User: The target is an enamine/imine deaminase from Actinomycetes, and the binder is an antibody Fv.

Target sequence: MTVQRAEKIATSPDWYVPYKISQAIKANGLIHVSGQAGIDERGRTVSDEFLAQGRQAFANIRRVLAEAGADLDDVVKVGIFVTDMAANLDKVIALRGEFLSEPYPADTLLEVSALARPDWQIEVEVTALAR

Starting design: VH: QVQLVQSGAEVKKPGASVKVSCKASGYTFTSYDIHWVRQAPGQGLEWMGRIKPSGGLTKYAPRLQDRVTMTRDTSTSTVYMELSSLRSEDTAVYYCARQSKSASLDYWGQGTTVTVSS VL: DVVMTQSPLSLPVTLGQPASISCKSSQSDPYLEDGGGLHWFQQRPGQSPRRLIYKLDNRASGVPDRFSGSGSGTDFTLKISRVEAEDVGVYYCMQNSTVPATFGQGTRLEIK

Computed backbone of the complex, before any changes:
């Protein structure tokens, strides 16, 4: 009989090592993916354009899930955080349609006054089923 | 054309307050933060704080936070910076500047000279 | 507060020659280390500051390609490949990764 421990999921490179967070944790049949911003694998913001940041955030999620043997079809909950809802709500809806499919995951969408870096416009977190 | 137009020069006595305005045009006022930066004669630039016009949320430089207040009026697309308990070392040119989506300061006002003298 | 230290503070340059301005931060943090929080401004005599380089190495609109930025960690550099008369002024680095945002002391560029 063993105490179950959380399993860290990481890409190579792991762009979150300097920030002292795991890219994802797998536990109890779920994969908890840390919020992803529109950053490349060096941690640099890829574009000043909202859609480009959103596409990169979802690409980062896909890459992290792949390290756990999962993909976007396994996602059951999404959190989306934006700095300008009025300008970008239609783009959020488009991003969901581009990367997710029926049945769509449960979702929370919020506007926030800032994200962790001054040029981040969108951050996305997910919870997925482990395979 | 993005423009930031500031109010005119002020002469004040020590202990008074000054309120400088910065009127924005040529863009969606509520979508971009406004910063205030001052420059004493012959000196460098000092960041004073910023305001988010959409909700009025502010951050101030710690050494000024007891004396500075920033406000905005969305109906006139104008931000205000008020500095109280003026001292001679507050003599400076005061600039407003817009924060771009890249988080840098892309447009600057023309500056407002505030002179504090007895 | 993060102190940004520029050198030299005074930079006389012969027309057509290169110029280099150093900016060093007193602290290291992930946002500043990748250059995303580092910006350069130019202030010509009698004028407001203008954005020159943002996020380490991106030239602002209208800035000639003789200006370039580089660096990593705590050490950053602005270069002008061939100084022209219109480049006279004071150059400031700024970090906005940590509140309060802070500027270097400025480097005064003059033509010899």
């Amino acid at each position: 009989m063993t105490v179950q421990r959380a399993e860290k999921i990481a890409t190579s490179p792991d762009w979150y090592v300097p920030y002292k967070i795991s890219q994802a944790i797998k536990a109890n049949g779920l994969i908890h993916v840390s919020g992803q911003a529109g950053i490349d694998e060096r941690g640099r913001t890829v574009s000043d354009e909202f859609l480009a940041q959103g596409r990169q955030a979802f690409a980062n999620i896909r890459r992290v899930l792949a390290e756990a043997g999962a993909d976007l079809d396994d996602v059951v909950k999404v959190g989306i955080f934006v700095t300008d809802m009025a300008a970008n709500l239609d783009k959020v809806i488009a991003l969901r349609g581009e990367f997710l499919s029926e049945p769509y995951p449960a979702d929370t969408l919020l506007e926030v006054s800032a994200l962790a870096r001054p040029d981040w416009q969108i951050e996305v977190e997910v919870t997925a089923l482990a395979r | 054309q993005v423009q930031l137009v500031q109010s005119g020069a002020e002469v004040k006595k020590p202990g008074a307050s000054v309120k400088v305005s910065c009127k924005a045009s040529g863009y969606t006022f509520t979508s971009y933060d406004i910063h205030w930066v001052r420059q004493a004669p012959g000196q460098g630039l000092e960041w004073m704080g910023r305001i988010k016009p959409s909700g009025g949320l502010t951050k101030y430089a710690p050494r000024l936070q007891d004396r500075v207040t920033m406000t905005r009026d969305t109906s006139t697309s104008t931000v205000y910076m008020e500095l109280s308990s003026l001292r001679s070392e507050d003599t400076a040119v005061y600039y407003c500047a817009r924060q771009s989506k890249s988080a840098s300061l892309d447009y600057w006002g023309q500056g407002t000279t505030v002179t504090v003298s007895s | 507060d993060v102190v940004m230290t520029q050198s030299p503070l005074s930079l006389p340059v012969t027309l057509g020659q290169p110029a280099s301005i150093s900016c060093k931060s007193s602290q290291s943090d992930p946002y500043l280390e990748d250059g995303g929080g580092l910006h350069w401004f130019q202030q010509r005599p009698g004028q407001s500051p203008r954005r020159l380089i943002y996020k380490l190495d991106n030239r602002a609109s209208g800035v000639p390609d003789r200006f370039s930025g580089s660096g990593s960690g705590t050490d950053f550099t602005l270069k002008i490949s061939r100084v022209e008369a219109e480049d006279v002024g004071v150059y400031y680095c700024m970090q906005n990764s940590t509140v309060p945002a802070t500027f270097g002391q400025g480097t005064r560029l003059e033509i010899k």

How does the starting design sit?

Advisor: All structures and binding outcomes here are computed predictions, not experimental measurements. Numbering is sequential along each chain.

In CDR-L1, light-chain P30 rests against target P18 and Y19, and light-chain Y31 against target R117. Light-chain D34 touches target R44 and forms a salt bridge with R117, while light-chain K55 pairs with target D48 and D119. Heavy-chain A103 lies against target P118 and D119, and heavy-chain K52 hydrogen-bonds to the backbone of target S113.

User: What happens in the first trial, with heavy-chain A103G and light-chain Y31F and E33K?

Advisor: The combination is predicted to diminish binding. No reliable pose emerges, so contacts cannot explain the result. The mutations remove a methyl group beside target P118, drop a hydroxyl and reverse a charge, but none can be blamed alone. The starting design remains the parent sequence, on which the next trial builds.

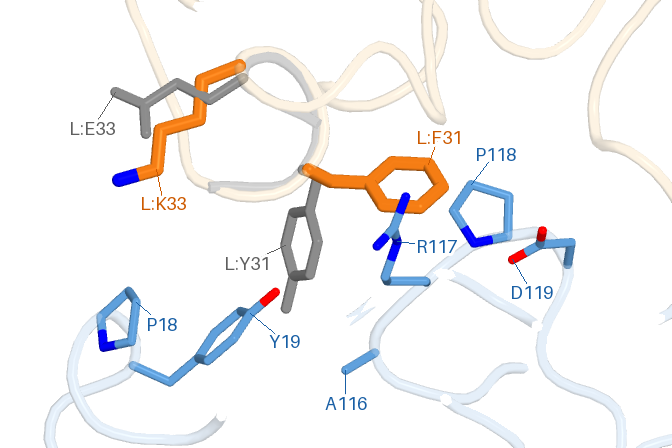
Light-chain Y31F and E33K are overlaid on the earlier pose near target P18, Y19 and A116 to D119, with old side chains gray, new ones orange and target residues blue. Dashes in these pictures mark polar contacts in a single prediction; only those that persist from model to model count as bonds in the text.

User: What about heavy-chain Q99Y, in CDR-H3?

Advisor: This is also predicted to diminish binding, and it is dropped. The glutamine only grazes target P118, and the variant cannot be placed with confidence. A bulky ring may fit poorly here.

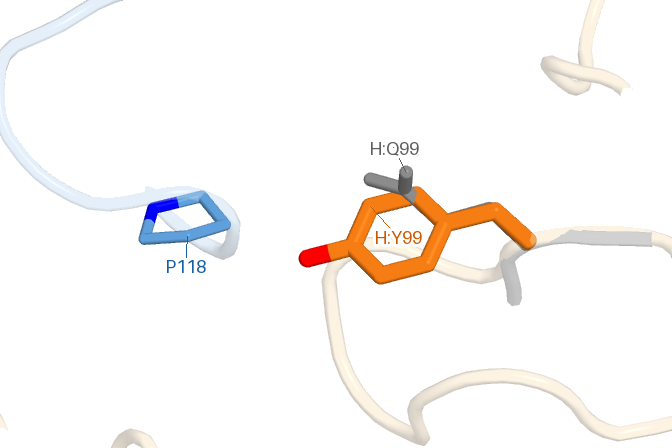
Heavy-chain Q99Y is overlaid on the earlier pose beside target P118.

User: And light-chain G37L?

Advisor: Leucine is predicted to boost binding and enters the parent sequence. Glycine has no steady contact at this CDR-L1 position, whereas leucine reaches target P118, whose nonpolar ring plausibly suits a hydrophobic partner. Nearby, light-chain L32 gains contact with target G43 and R117, while light-chain P30 leaves target P18 and Y19.

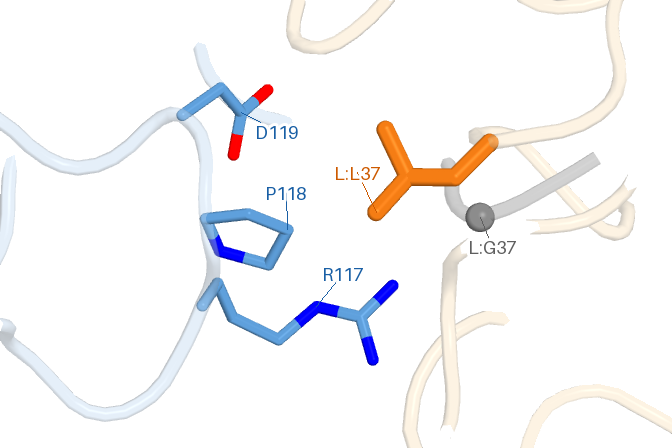
Light-chain G37L is shown with target R117, P118 and D119.

User: How does heavy-chain K52Q fare, in CDR-H2?

Advisor: It is predicted to boost binding and is kept. In the current parent sequence, the lysine simply rests against target S113, whereas glutamine hydrogen-bonds to that residue's backbone. A neutral amide, able to donate and accept hydrogen bonds, may suit this loop better.

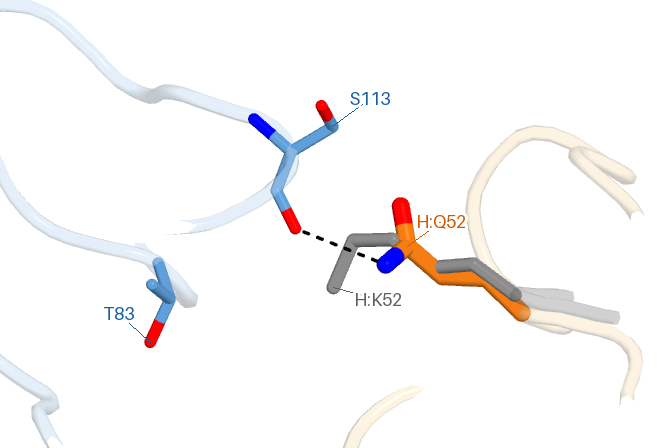
Heavy-chain K52Q appears beside target T83 and S113.

User: What if heavy-chain Q52K comes with light-chain Y31F and L37G?

Advisor: Together they are predicted to diminish binding sharply, so the parent sequence stands. No dependable pose remains. Undoing both accepted mutations probably costs the contacts with target S113 and P118, though light-chain Y31F may contribute too.

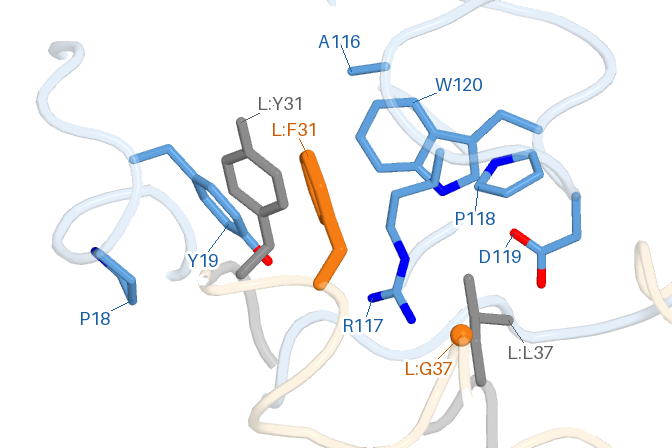
Light-chain Y31F and L37G are shown with target P18, Y19 and A116 to W120.

User: And light-chain Y31F alone?

Advisor: By itself it is predicted to diminish binding, and it is set aside. The tyrosine lies against target P18, Y19 and R117; phenylalanine trades P18 for A116. Light-chain D29 loses its salt bridge to target R117, light-chain D34 switches from target R44 to R117, and light-chain L32 leaves target G43. The hydroxyl may help organize the loop in this parent sequence.

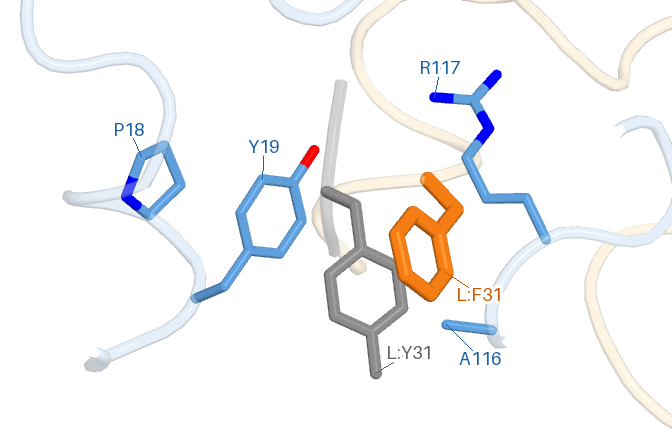
Light-chain Y31F is drawn among target P18, Y19, A116 and R117.

User: What comes of heavy-chain S102I with light-chain Y31F, L32I and Y54S?

Advisor: This set is predicted to diminish binding greatly and is discarded. Beforehand, light-chain Y31 and L32 both engage the target, while heavy-chain S102 and the light-chain framework residue Y54 brush target D48. Afterward the placement is uncertain, leaving the cause unresolved.

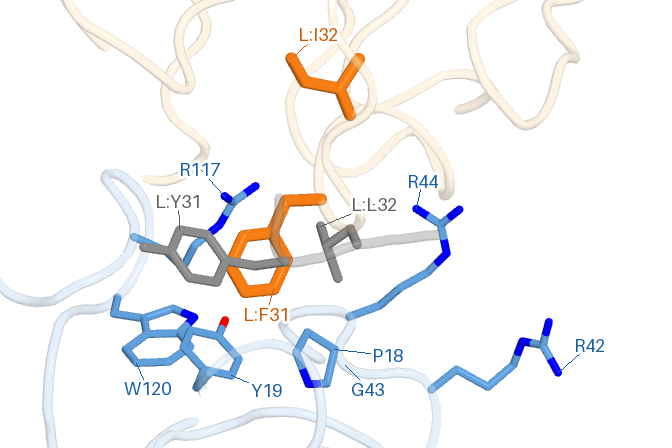
Light-chain Y31F and L32I are overlaid on the earlier pose near target P18, Y19, G43 and R117.

User: How about light-chain D29V, Y31V and L32S?

Advisor: They are predicted to diminish binding severely, and none is retained. They replace the acid paired with target R117, the ring against target P18, Y19 and R117, and the leucine against target G43. No convincing pose is found, perhaps because CDR-L1 gives up so much at once.

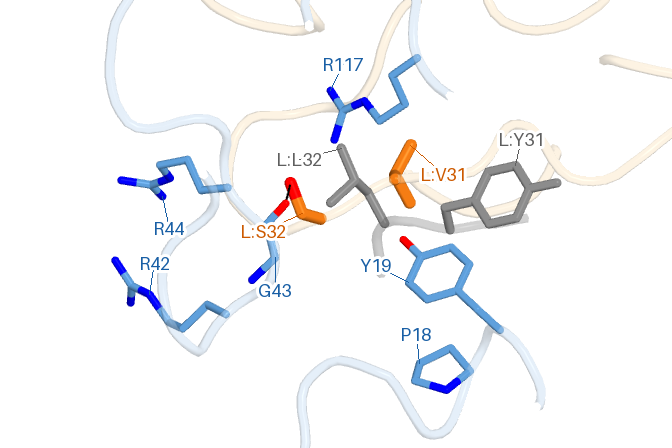
Light-chain L32S and Y31V appear with target P18, Y19, R42 to R44 and R117.

User: What does light-chain G36F do?

Advisor: It leaves predicted binding about the same, so the parent sequence keeps glycine. Neither residue makes a lasting target contact, although light-chain Y31 loses touch with target R117. The added ring apparently finds no partner.

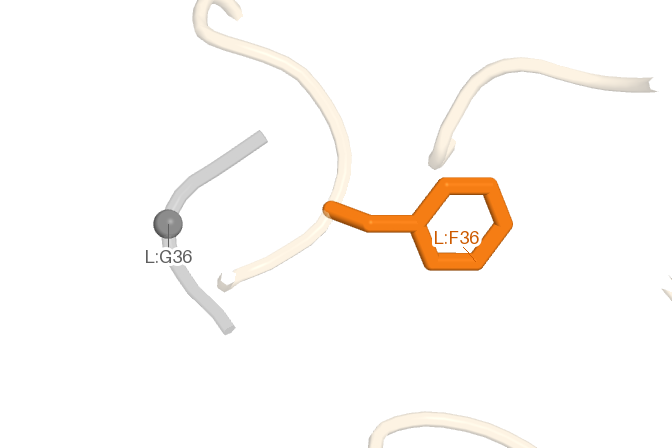
Light-chain G36F is shown with the old binder laid onto the new pose and no target residue close enough to draw.

User: What about heavy-chain G55Y with light-chain K55Y, S97T and A101V?

Advisor: This trial is predicted to boost binding, and all four mutations carry forward. Heavy-chain Y55 hydrogen-bonds to E111 on a target strand, where glycine has no steady contact. In CDR-L2, light-chain K55Y gives up the salt bridges to target D48 and D119, instead lying against target R44 and T45 with hydrogen bonds involving backbone atoms. Light-chain L37 extends to target D119, while light-chain Y31 leaves target R117.

In CDR-L3, light-chain position 97 still skims target R117, and position 101 still has no steady partner. The tyrosines, offering both a broad ring and hydrogen bonding, are the likelier contributors, but neither is tested alone.

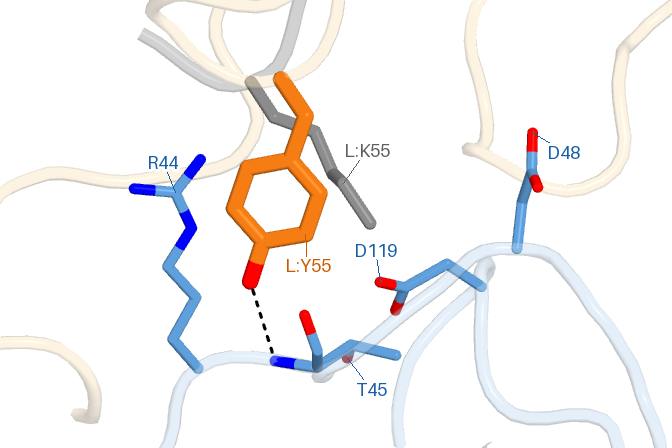
Light-chain K55Y is shown with target R44, T45, D48 and D119.

User: And heavy-chain Y55N with light-chain Y31V, L37D and Y55Q?

Advisor: These are predicted to diminish binding steeply, leaving the parent sequence unchanged. The variant has no trustworthy pose. It loses the tyrosines facing target E111, P18 and Y19, and R44 and T45, and it puts an acid where leucine meets target P118 and D119. Lost packing and charge repulsion are both plausible causes.

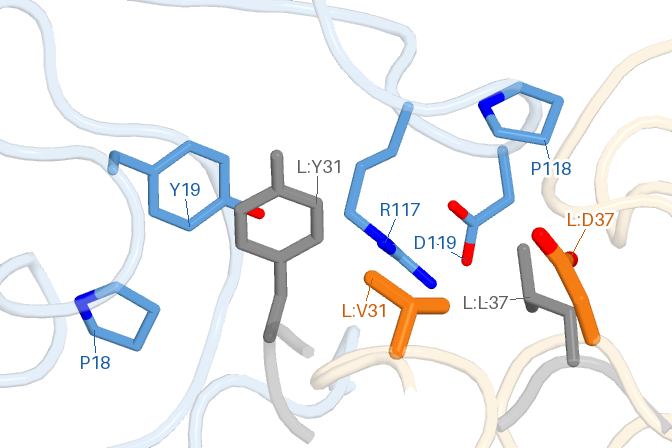
Light-chain Y31V and L37D are overlaid on the earlier pose near target P18, Y19 and R117 to D119.

User: What follows from heavy-chain S102R with light-chain Y31F and N58H?

Advisor: The trio is predicted to boost binding and joins the parent sequence. Heavy-chain S102 only grazes target D48 and D119, but arginine hydrogen-bonds to the backbone of target T45 and lies along S47 and D48. Its length and positive charge may suit this acidic patch. Light-chain F31 keeps target P18 and Y19 and regains R117, while light-chain position 58 still just brushes target R44.

Since light-chain Y31F is unfavorable alone in an earlier parent sequence, either its surroundings now accommodate it or the other mutations outweigh its cost.

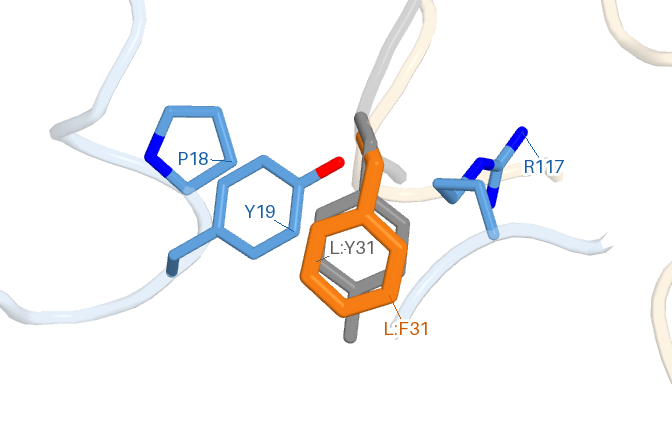
Light-chain Y31F appears with target P18, Y19 and R117.

User: How does light-chain D57Y fare?

Advisor: It is predicted to diminish binding, so aspartate stays. A salt bridge to target R44 gives way to a glancing contact, and light-chain Y55 stops packing against that arginine. The negative charge seems to matter here.

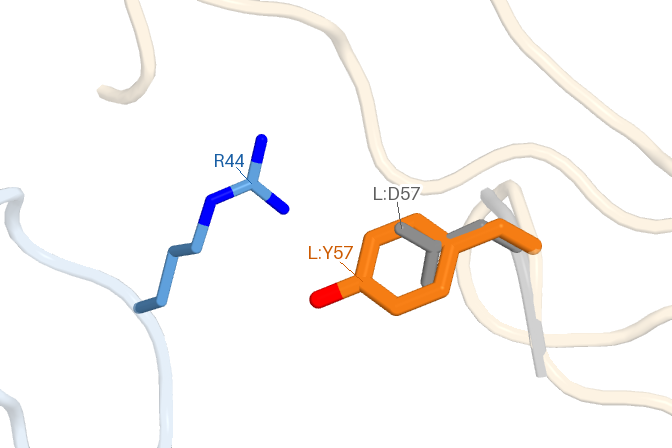
Light-chain D57Y is drawn beside target R44.

User: And light-chain L37N?

Advisor: Asparagine is predicted to diminish binding greatly and is not adopted. Leucine sits against target P118 and D119, whereas the variant has no reliable placement. The side chains are similar in size, which suggests that nonpolar character is what counts.

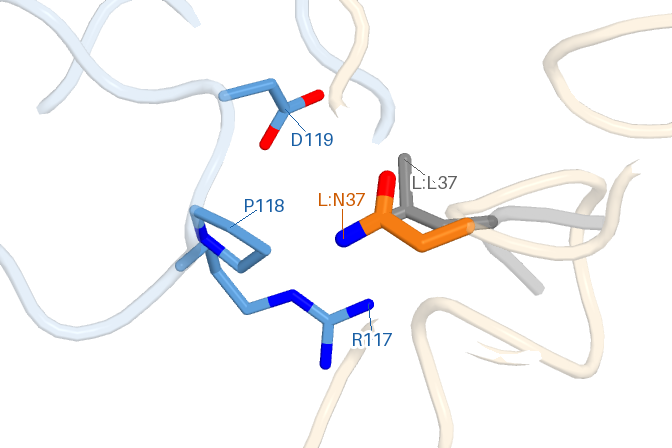
Light-chain L37N is shown with target R117, P118 and D119.

User: Which design is best overall?

Advisor: The one carrying heavy-chain K52Q, G55Y and S102R with light-chain Y31F, G37L, K55Y, N58H, S97T and A101V. Together these are predicted to boost binding far above the start, with a confidently modelled interface.

Final design: VH: QVQLVQSGAEVKKPGASVKVSCKASGYTFTSYDIHWVRQAPGQGLEWMGRIQPSYGLTKYAPRLQDRVTMTRDTSTSTVYMELSSLRSEDTAVYYCARQSKRASLDYWGQGTTVTVSS VL: DVVMTQSPLSLPVTLGQPASISCKSSQSDPFLEDGGLLHWFQQRPGQSPRRLIYYLDHRASGVPDRFSGSGSGTDFTLKISRVEAEDVGVYYCMQNTTVPVTFGQGTRLEIK

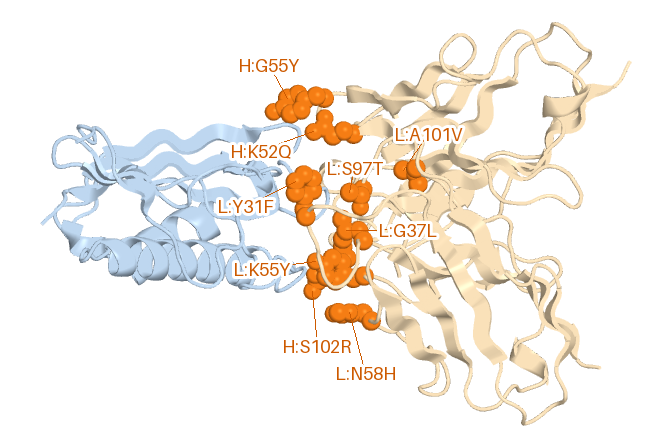
The final complex has the target in pale blue, the binder in pale orange and the changed side chains as orange spheres.

User: What does this target want from a binder?

Advisor: The predictions favor a binder that grips mainly its loops. They prefer hydrophobic leucine at light-chain 37 against target P118 and D119, and an aromatic ring at light-chain 31 against target P18, Y19 and R117. Acidic light-chain D29, D34 and D57 pair with target R117, R42 and R44 respectively, though only D57 is tested alone.

Combined mutations also support light-chain Y55 against target R44 and T45, heavy-chain Y55 at target E111, and heavy-chain R102 along target T45, S47 and D48. Glutamine is favored over lysine at heavy-chain 52, although its bond to target S113 is not among the final contacts.

The predictions argue against glycine or polar residues at light-chain 37, tyrosine at light-chain 57 or heavy-chain 99, and stripping several CDR-L1 contacts at once.